Side-chain replacements in a minibinder directed at a LuxR family regulator

The target, a LuxR family transcriptional regulator from Bacilli, has the sequence: MKQDRKAIIQAYKVQPTYYGVIQITNTVNHKIYIDAVPNTKNRWVFYKLNLNNHFYGQSALQADWDKYGEAAFEFDVLWQKKTDDVLNMRAELKSLKQKWFAKLQPFGPRGYNTPPKELLNDPEEK

The starting design, a four-helix minibinder of 87 residues, has the sequence: SEENERIYREALALLARIVRREVRGEPAEPEDEERFIRLFAHLLRNSLEAYVRVAEAMAAAARRYPGEPRLHRALRRLFLEAGDYPQ

Predicted complex (target, then binder):
């Protein structure tokens, strides 16, 4: 029983988890995509697999990914923090997204995100 | 690791069950989907190679059944939920 408990603890506590804000940049037209995510680890692989398999549907990001190809895009973690003290991750991510959207304005000719007014009009649902 | 290999095999088995039901027009069992999402999220954190292989199997299923919108919506949801899985 002690060996089983040690293995279980080790499996669950292997390393800290970080949440944060990511940016995908189209290096050809300089448009950006901003997202607040509950786990930044391997997040670039997550986006590449989704976009290469067209799981983002009819989004502007998907269209440019298909047009310019994967090699045209870059990924950055703009900010991240350990998840230890977050009681409501959904609310925290919504707040982060609002803050970084205001800062970076990733809309229209500048980027791939939906304008912030739409997100501000739904503050309690995220 | 041996644990990640076992998780990988179980994730593939759950995926196969989910795909078969969705293709037949039957909703997959909620417990199968919940467990798949948890295991797929684990692989994203702990075995990127296995994560990619499961993702490739999901993409192959989508290509195998291009006229099955129920399956495609389910696969998209499984991908997104695993990527956003709470820690």
């Amino acid at each position: 029983m002690k060996q089983d408990r040690k293995a279980i603890i080790q499996a669950y506590k292997v390393q800290p988890t970080y949440y944060g804000v990511i940016q995908i940049t189209n290096t050809v037209n300089h448009k950006i995509y901003i997202d607040a995510v509950p786990n930044t680890k391997n997040r670039w692989v997550f986006y590449k697999l989704n976009l290469n398999n067209h799981f983002y549907g009819q989004s502007a990001l998907q269209a440019d990914w298909d047009k310019y190809g994967e090699a045209a895009f870059e990924f950055d973690v703009l900010w991240q923090k350990k998840t230890d003290d977050v009681l409501n991750m959904r609310a925290e991510l919504k707040s982060l997204k609002q803050k970084w959207f205001a800062k970076l304005q990733p809309f229209g000719p500048r980027g791939y995100n939906t304008p912030p007014k739409e997100l501000l009009n739904d503050p309690e649902e995220k | 690791s041996e644990e990640n290999e076992r998780i990988y095999r179980e994730a593939l088995a759950l995926l196969a069950r989910i795909v078969r039901r969705e293709v037949r027009g039957e909703p997959a069992e909620p417990e199968d989907e919940e467990r798949f999402i948890r295991l797929f999220a684990h692989l994203l954190r702990n075995s990127l190679e296995a994560y990619v292989r499961v993702a490739e199997a999901m993409a192959a299923a989508a290509r195998r059944y291009p006229g099955e919108p129920r399956l495609h919506r389910a696969l998209r949801r499984l991908f997104l939920e695993a990527g956003d899985y709470p820690q």

The site centers on a target helix bearing R43, V45, F46, L49, N50 and N53. A largely polar loop with P38, N39, K41 and N42 precedes it, and a loop with the aromatic F55 and Y56 follows. The binder faces this surface with its second, third and fourth helices. All structures and outcomes described here are computed predictions, and binding has not been measured. Each variant is compared with the working design, the best sequence up to that point.

The first variant is L44W + R70E. Binder L44, in the second helix, rests against target N42 and hydrogen-bonds to it through its own backbone, while binder R70 has no stable target contact. The pair is predicted to diminish binding and is dropped. The tryptophan spreads over target N42, R43 and F46 and bonds to the K41 backbone, but the backbone bond to N42 disappears, as does the salt bridge from binder D84 to target R43. The bulky ring may gain surface at the expense of polar contacts.

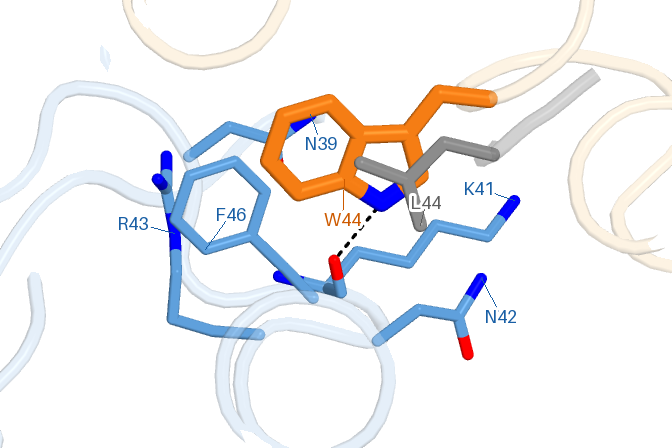
L44W beside target N39, K41, N42, R43 and F46, with the old side chain in gray, the new one in orange and target residues in blue. These views use one predicted model apiece and draw its polar contacts as dashes; a bond that most other predictions lack is treated as absent in the text.

L44N + R63Q gives the same leucine's place against target N42 to a small amide and alters binder R63, which has no steady partner. This variant is expected to be a much weaker binder, and the starting design stays. No reliable bound arrangement emerges, so a need for nonpolar surface at position 44 is only a plausible inference.

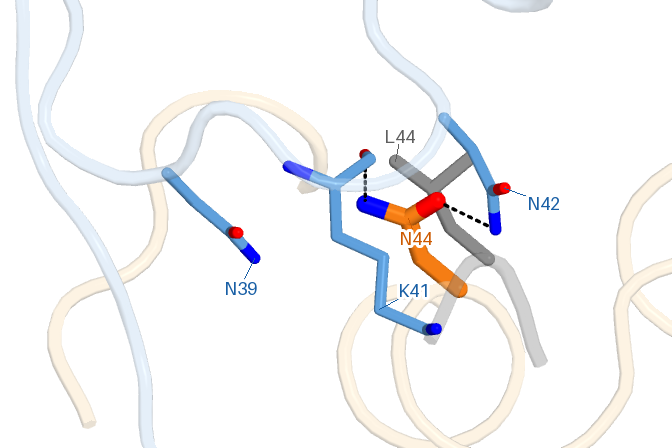
L44N with target N39, K41 and N42.

A59G removes a third-helix methyl group that lies against target N53. The replacement is computed to be favorable and enters the working design. Glycine only grazes N53, and the contacts do not explain the gain, although a smaller residue might let the helix settle more comfortably.

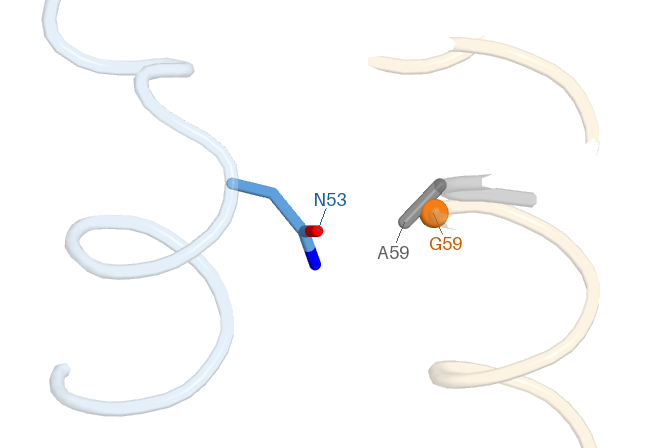
A59G next to target N53.

R76Q + L80Q acts on the binder's fourth helix, where R76 lies against target F55 and bonds to its backbone, and L80 touches target Y56. It is predicted to boost binding, and both glutamines are kept. Q76 preserves the arginine's interactions, Q80 lightly brushes target R43, F46 and Y56, and binder R63 gains a hydrogen bond to target N53. An amide may suit a partly exposed position 80 better than leucine, but neither replacement is tested alone.

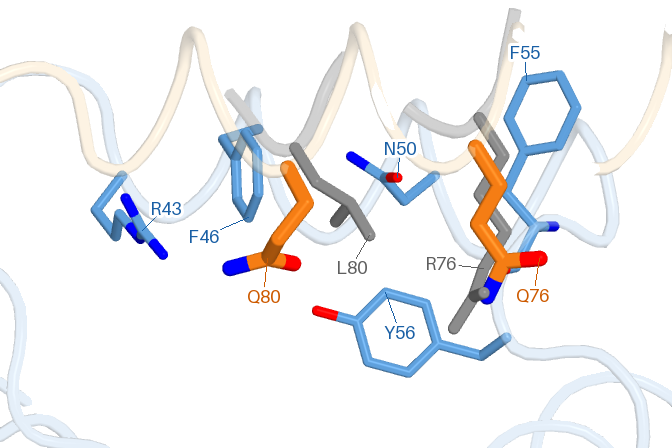
R76Q + L80Q with target R43, F46, N50, F55 and Y56.

V54I enlarges a third-helix residue that makes no lasting contact with the target. Predicted binding is essentially unchanged, so valine remains. The isoleucine also stays off the target, and a new hydrogen bond from binder Q80 to target N50 brings no evident benefit.

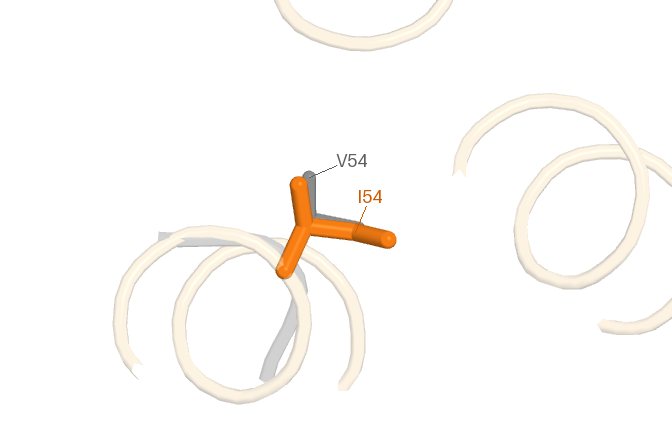
V54I, with no target residue near enough to be drawn.

In R45V + F79P, the binder gives up an arginine whose backbone bonds to target K41 and a phenylalanine lying against target N50 and F55. The result is expected to be a stronger binder and becomes the working design. Binder V45 keeps the backbone bond and adds contact with target N39, while P79 still meets F55. Binder L44, M58 and Q80 now lean on target F46, F55 and Y56, respectively, although binder A62, R63 and D84 lose contacts. Removing the large ring may let the surfaces fit together differently, but the valine could equally contribute.

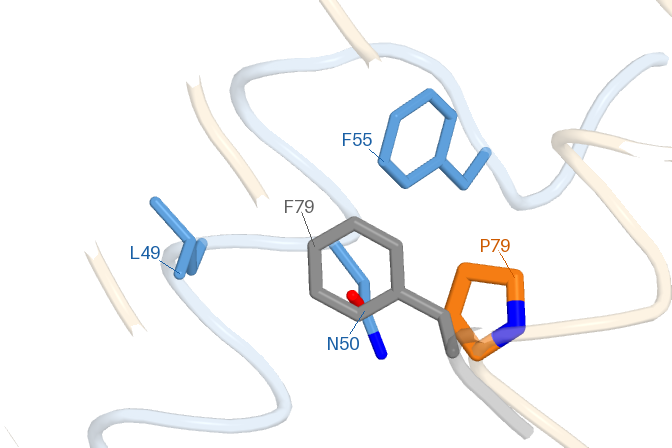
F79P with target L49, N50 and F55.

L48Y places an aromatic ring in the third helix, where leucine nestles against target N42 and V45. It is computed to be strongly unfavorable and is discarded. Tyrosine retains target V45 but loses N42, and binder L75 separates from target F55. That distant loss suggests that the ring fits poorly and shifts the binder.

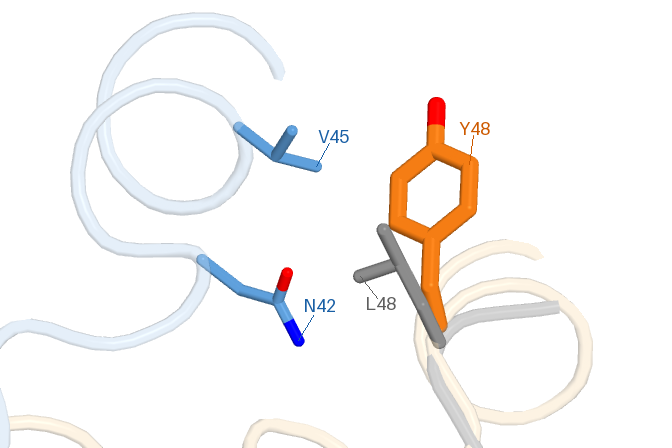
L48Y with target N42 and V45.

L48R offers the same target pair, N42 and V45, a flexible, charged side chain in place of leucine. This is predicted to diminish binding, though less than tyrosine, and leucine stays. Arginine keeps the leucine's partners, and binder Y51 even gains target F46. The penalty may come from partly burying a charge where a compact hydrocarbon fits.

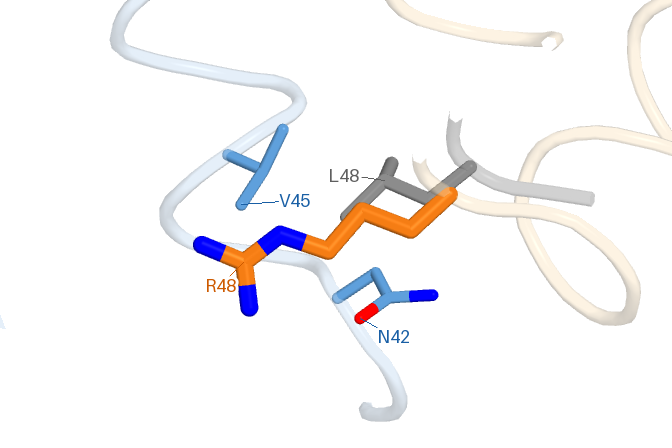
L48R with target N42 and V45.

L44W + Q76R + P79F + G83A revisits the tryptophan, restores two starting residues and adds a methyl group. Beforehand, binder L44 bonds to target N42 and touches F46, Q76 and P79 lie on target F55, and the G83 backbone bonds to target R43. The combination is expected to be a weaker binder and is not adopted. W44, F79 and A83 all reach target F46, R76 bonds to the F55 backbone, and the backbone bonds at 44 and 83 survive. However, binder M58 leaves target F55 and binder Q80 leaves target Y56. Crowding around F46 is a possible cause, and added contacts evidently need not mean a better fit.

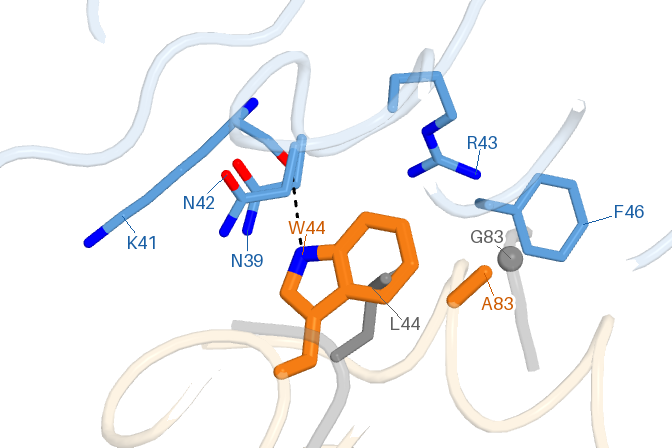
L44W + G83A with target N39, K41, N42, R43 and F46.

A16G + Y51L + A55S + D84R spans three binder helices. A16 has no steady target contact, Y51 and A55 both touch target L49, and D84 now sits near the like-charged target D35. The set is predicted to boost binding and is carried forward whole. L51 contacts target F46 as well as L49, while S55 keeps L49 and hydrogen-bonds to target N53 through both side chain and backbone. Binder F40 gains target F46, and binder L44 again rests on N42. R84 merely skims target P38, and G16 remains uninvolved. Closer nonpolar packing, the serine's bonds and relief of charge repulsion are all plausible contributors.

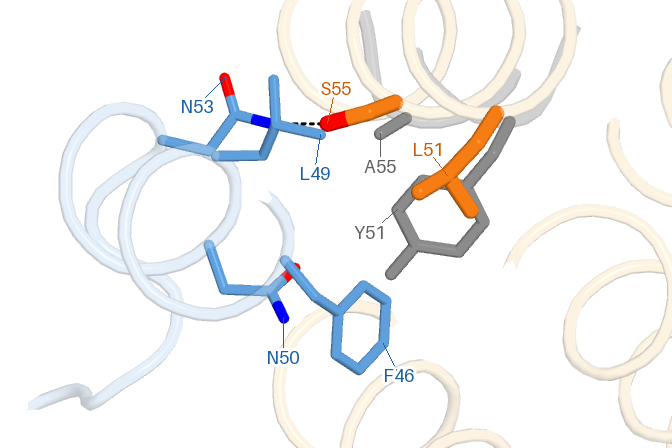
Y51L + A55S with target F46, L49, N50 and N53.

M58L exchanges the binder methionine lying against target F55 for a branched side chain. The change is computed to be neutral, and methionine is retained. Leucine covers F55 too, suggesting that either nonpolar residue serves. Elsewhere, binder P86 gains target R90 while binder L44 loses its packing against N42.

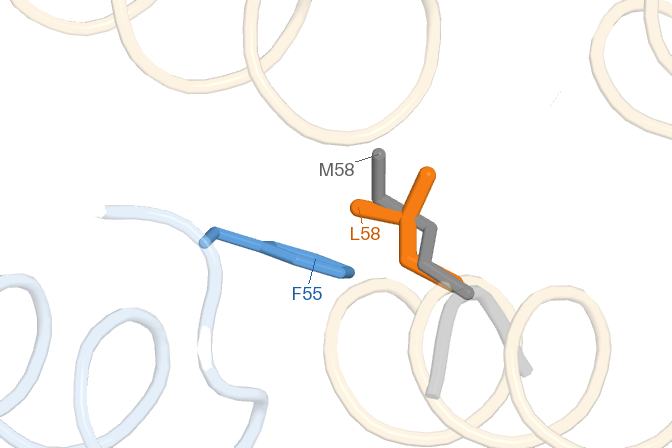
M58L beside target F55.

L44F + R63P replaces the leucine seated on target N42 and F46, along with a third-helix arginine that only grazes target N53. It is expected to be a far weaker binder and is set aside. F44 keeps the leucine's contacts and adds target R43, but binder F40 and L51 lose target F46, and binder V45 loses target N39. P63 has no stable partner. The ring may displace its neighbors, or proline, which lacks a backbone amide hydrogen, may distort the helix.

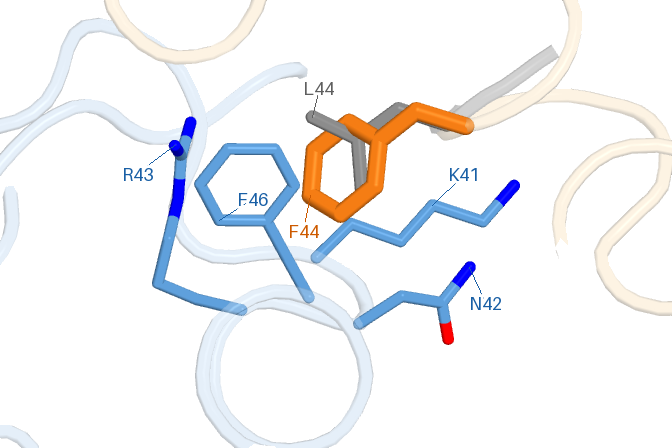
L44F with target K41, N42, R43 and F46.

Q76R + R84D returns two binder positions to their starting residues, with Q76 currently on target F55 and R84 at the edge of target P38. Binding is predicted to stay about the same, so the working design stands. R76 still lies on F55, and D84 again approaches target D35. Unless the replacements offset each other, that repulsion matters little, which argues against crediting D84R for the earlier gain.

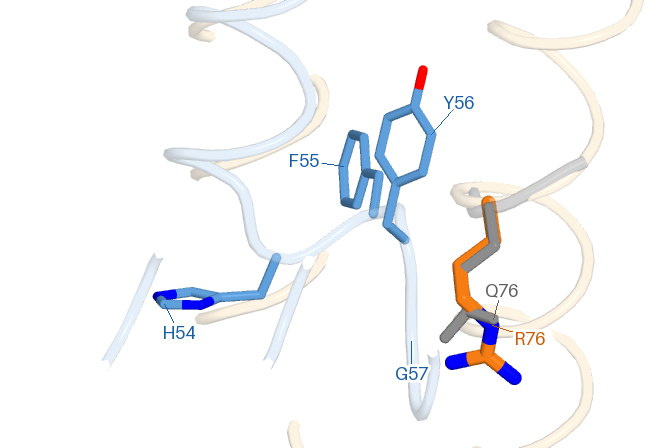
Q76R with target H54, F55, Y56 and G57.

G83W + Y85I alters the binder glycine whose backbone bonds to target R43 and a loop tyrosine in slight contact with target P38. The pair is computed to be highly unfavorable and is rejected. The binder can no longer be placed with confidence, so new contacts cannot be assigned. Tryptophan probably obstructs the close approach to R43, though an effect of the isoleucine cannot be excluded.

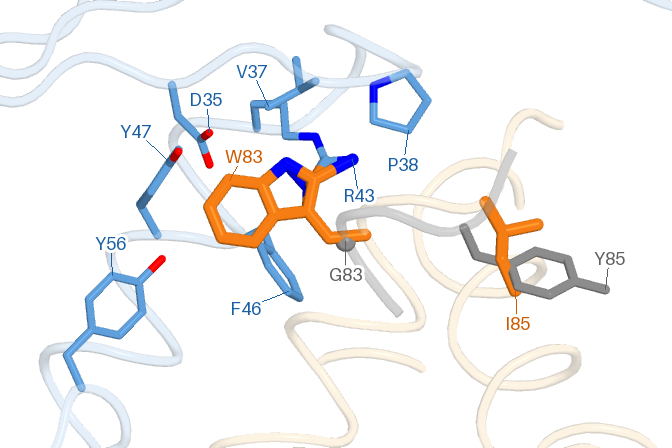
G83W + Y85I with target D35, V37, P38, R43, F46, Y47 and Y56.

F40Y + P79V changes binder residues that rest on target F46 and F55, respectively. It is expected to bind about as well as the working design and is not taken up. Y40 keeps F46, and V79 reaches target F46, N50 and F55. Binder A62 gains F55, but binder L51 loses F46 and S55 loses its side-chain bond to target N53. The gains and losses appear to balance.

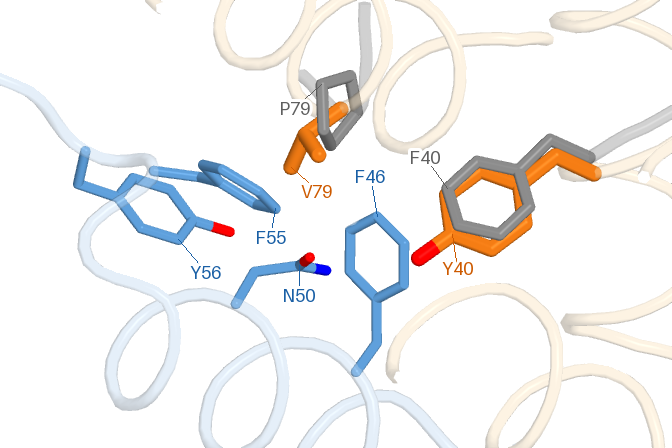
F40Y + P79V with target F46, N50, F55 and Y56.

A62S + R84E involves binder residues in only glancing contact, A62 with target F55 and R84 with target P38. The computed effect is negligible, and neither is kept. The new side chains touch the same partners just as lightly, again suggesting that charge at position 84 counts for little.

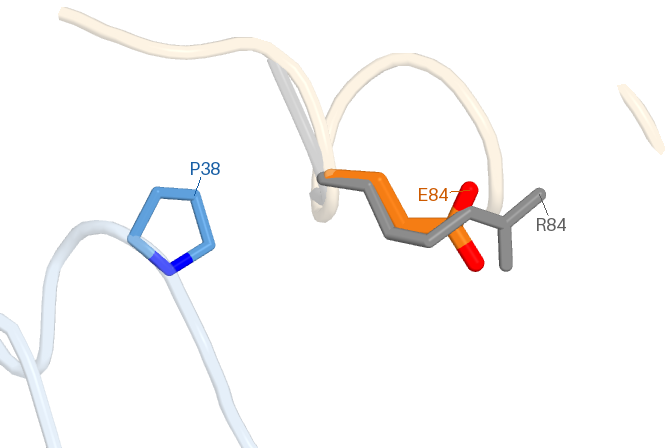
R84E near target P38.

The best design overall carries A16G + R45V + Y51L + A55S + A59G + R76Q + F79P + L80Q + D84R. Its interface is modelled with confidence, and it is expected to be a far stronger binder than the starting design.

Its sequence is: SEENERIYREALALLGRIVRREVRGEPAEPEDEERFIRLFAHLLVNSLEALVRVSEAMGAAARRYPGEPRLHRALQRLPQEAGRYPQ

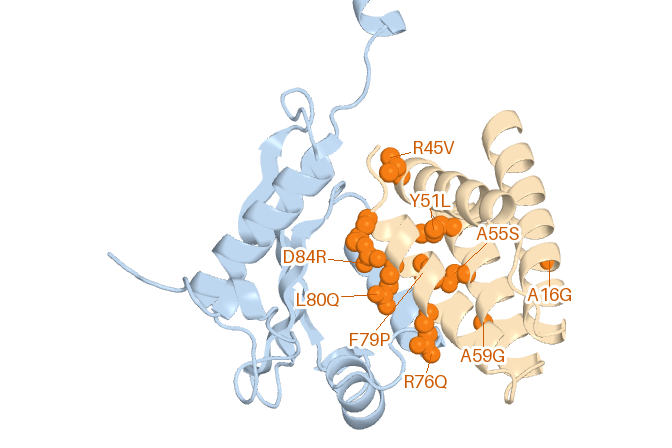
The final complex, with the target in pale blue, the binder in pale orange and side chains that differ from the start as orange spheres.

The predictions favor a binder that covers the target's nonpolar residues without crowding them. Leucines at binder positions 44, 48 and 51, helped by F40 and V52, cover target N42, V45, F46 and L49. Binder M58, L75, Q76 and P79 surround target F55, with leucine tolerated at 58 and apparently valine at 79, while binder P86 meets target M89. The polar anchors are backbone bonds from binder 44, 45 and 83 to target N42, K41 and R43, respectively, and a small hydrogen-bonding side chain at binder 55 facing target N53. Glycine is favored over alanine at binder 59 and seems safest at 83, whereas 84 accepts either charge.

The clearest things to avoid are tyrosine and arginine at binder 48. Aromatic residues or asparagine at 44, larger residues at 83 and proline at 63 also accompany weaker predicted binding, although each appears only alongside other replacements.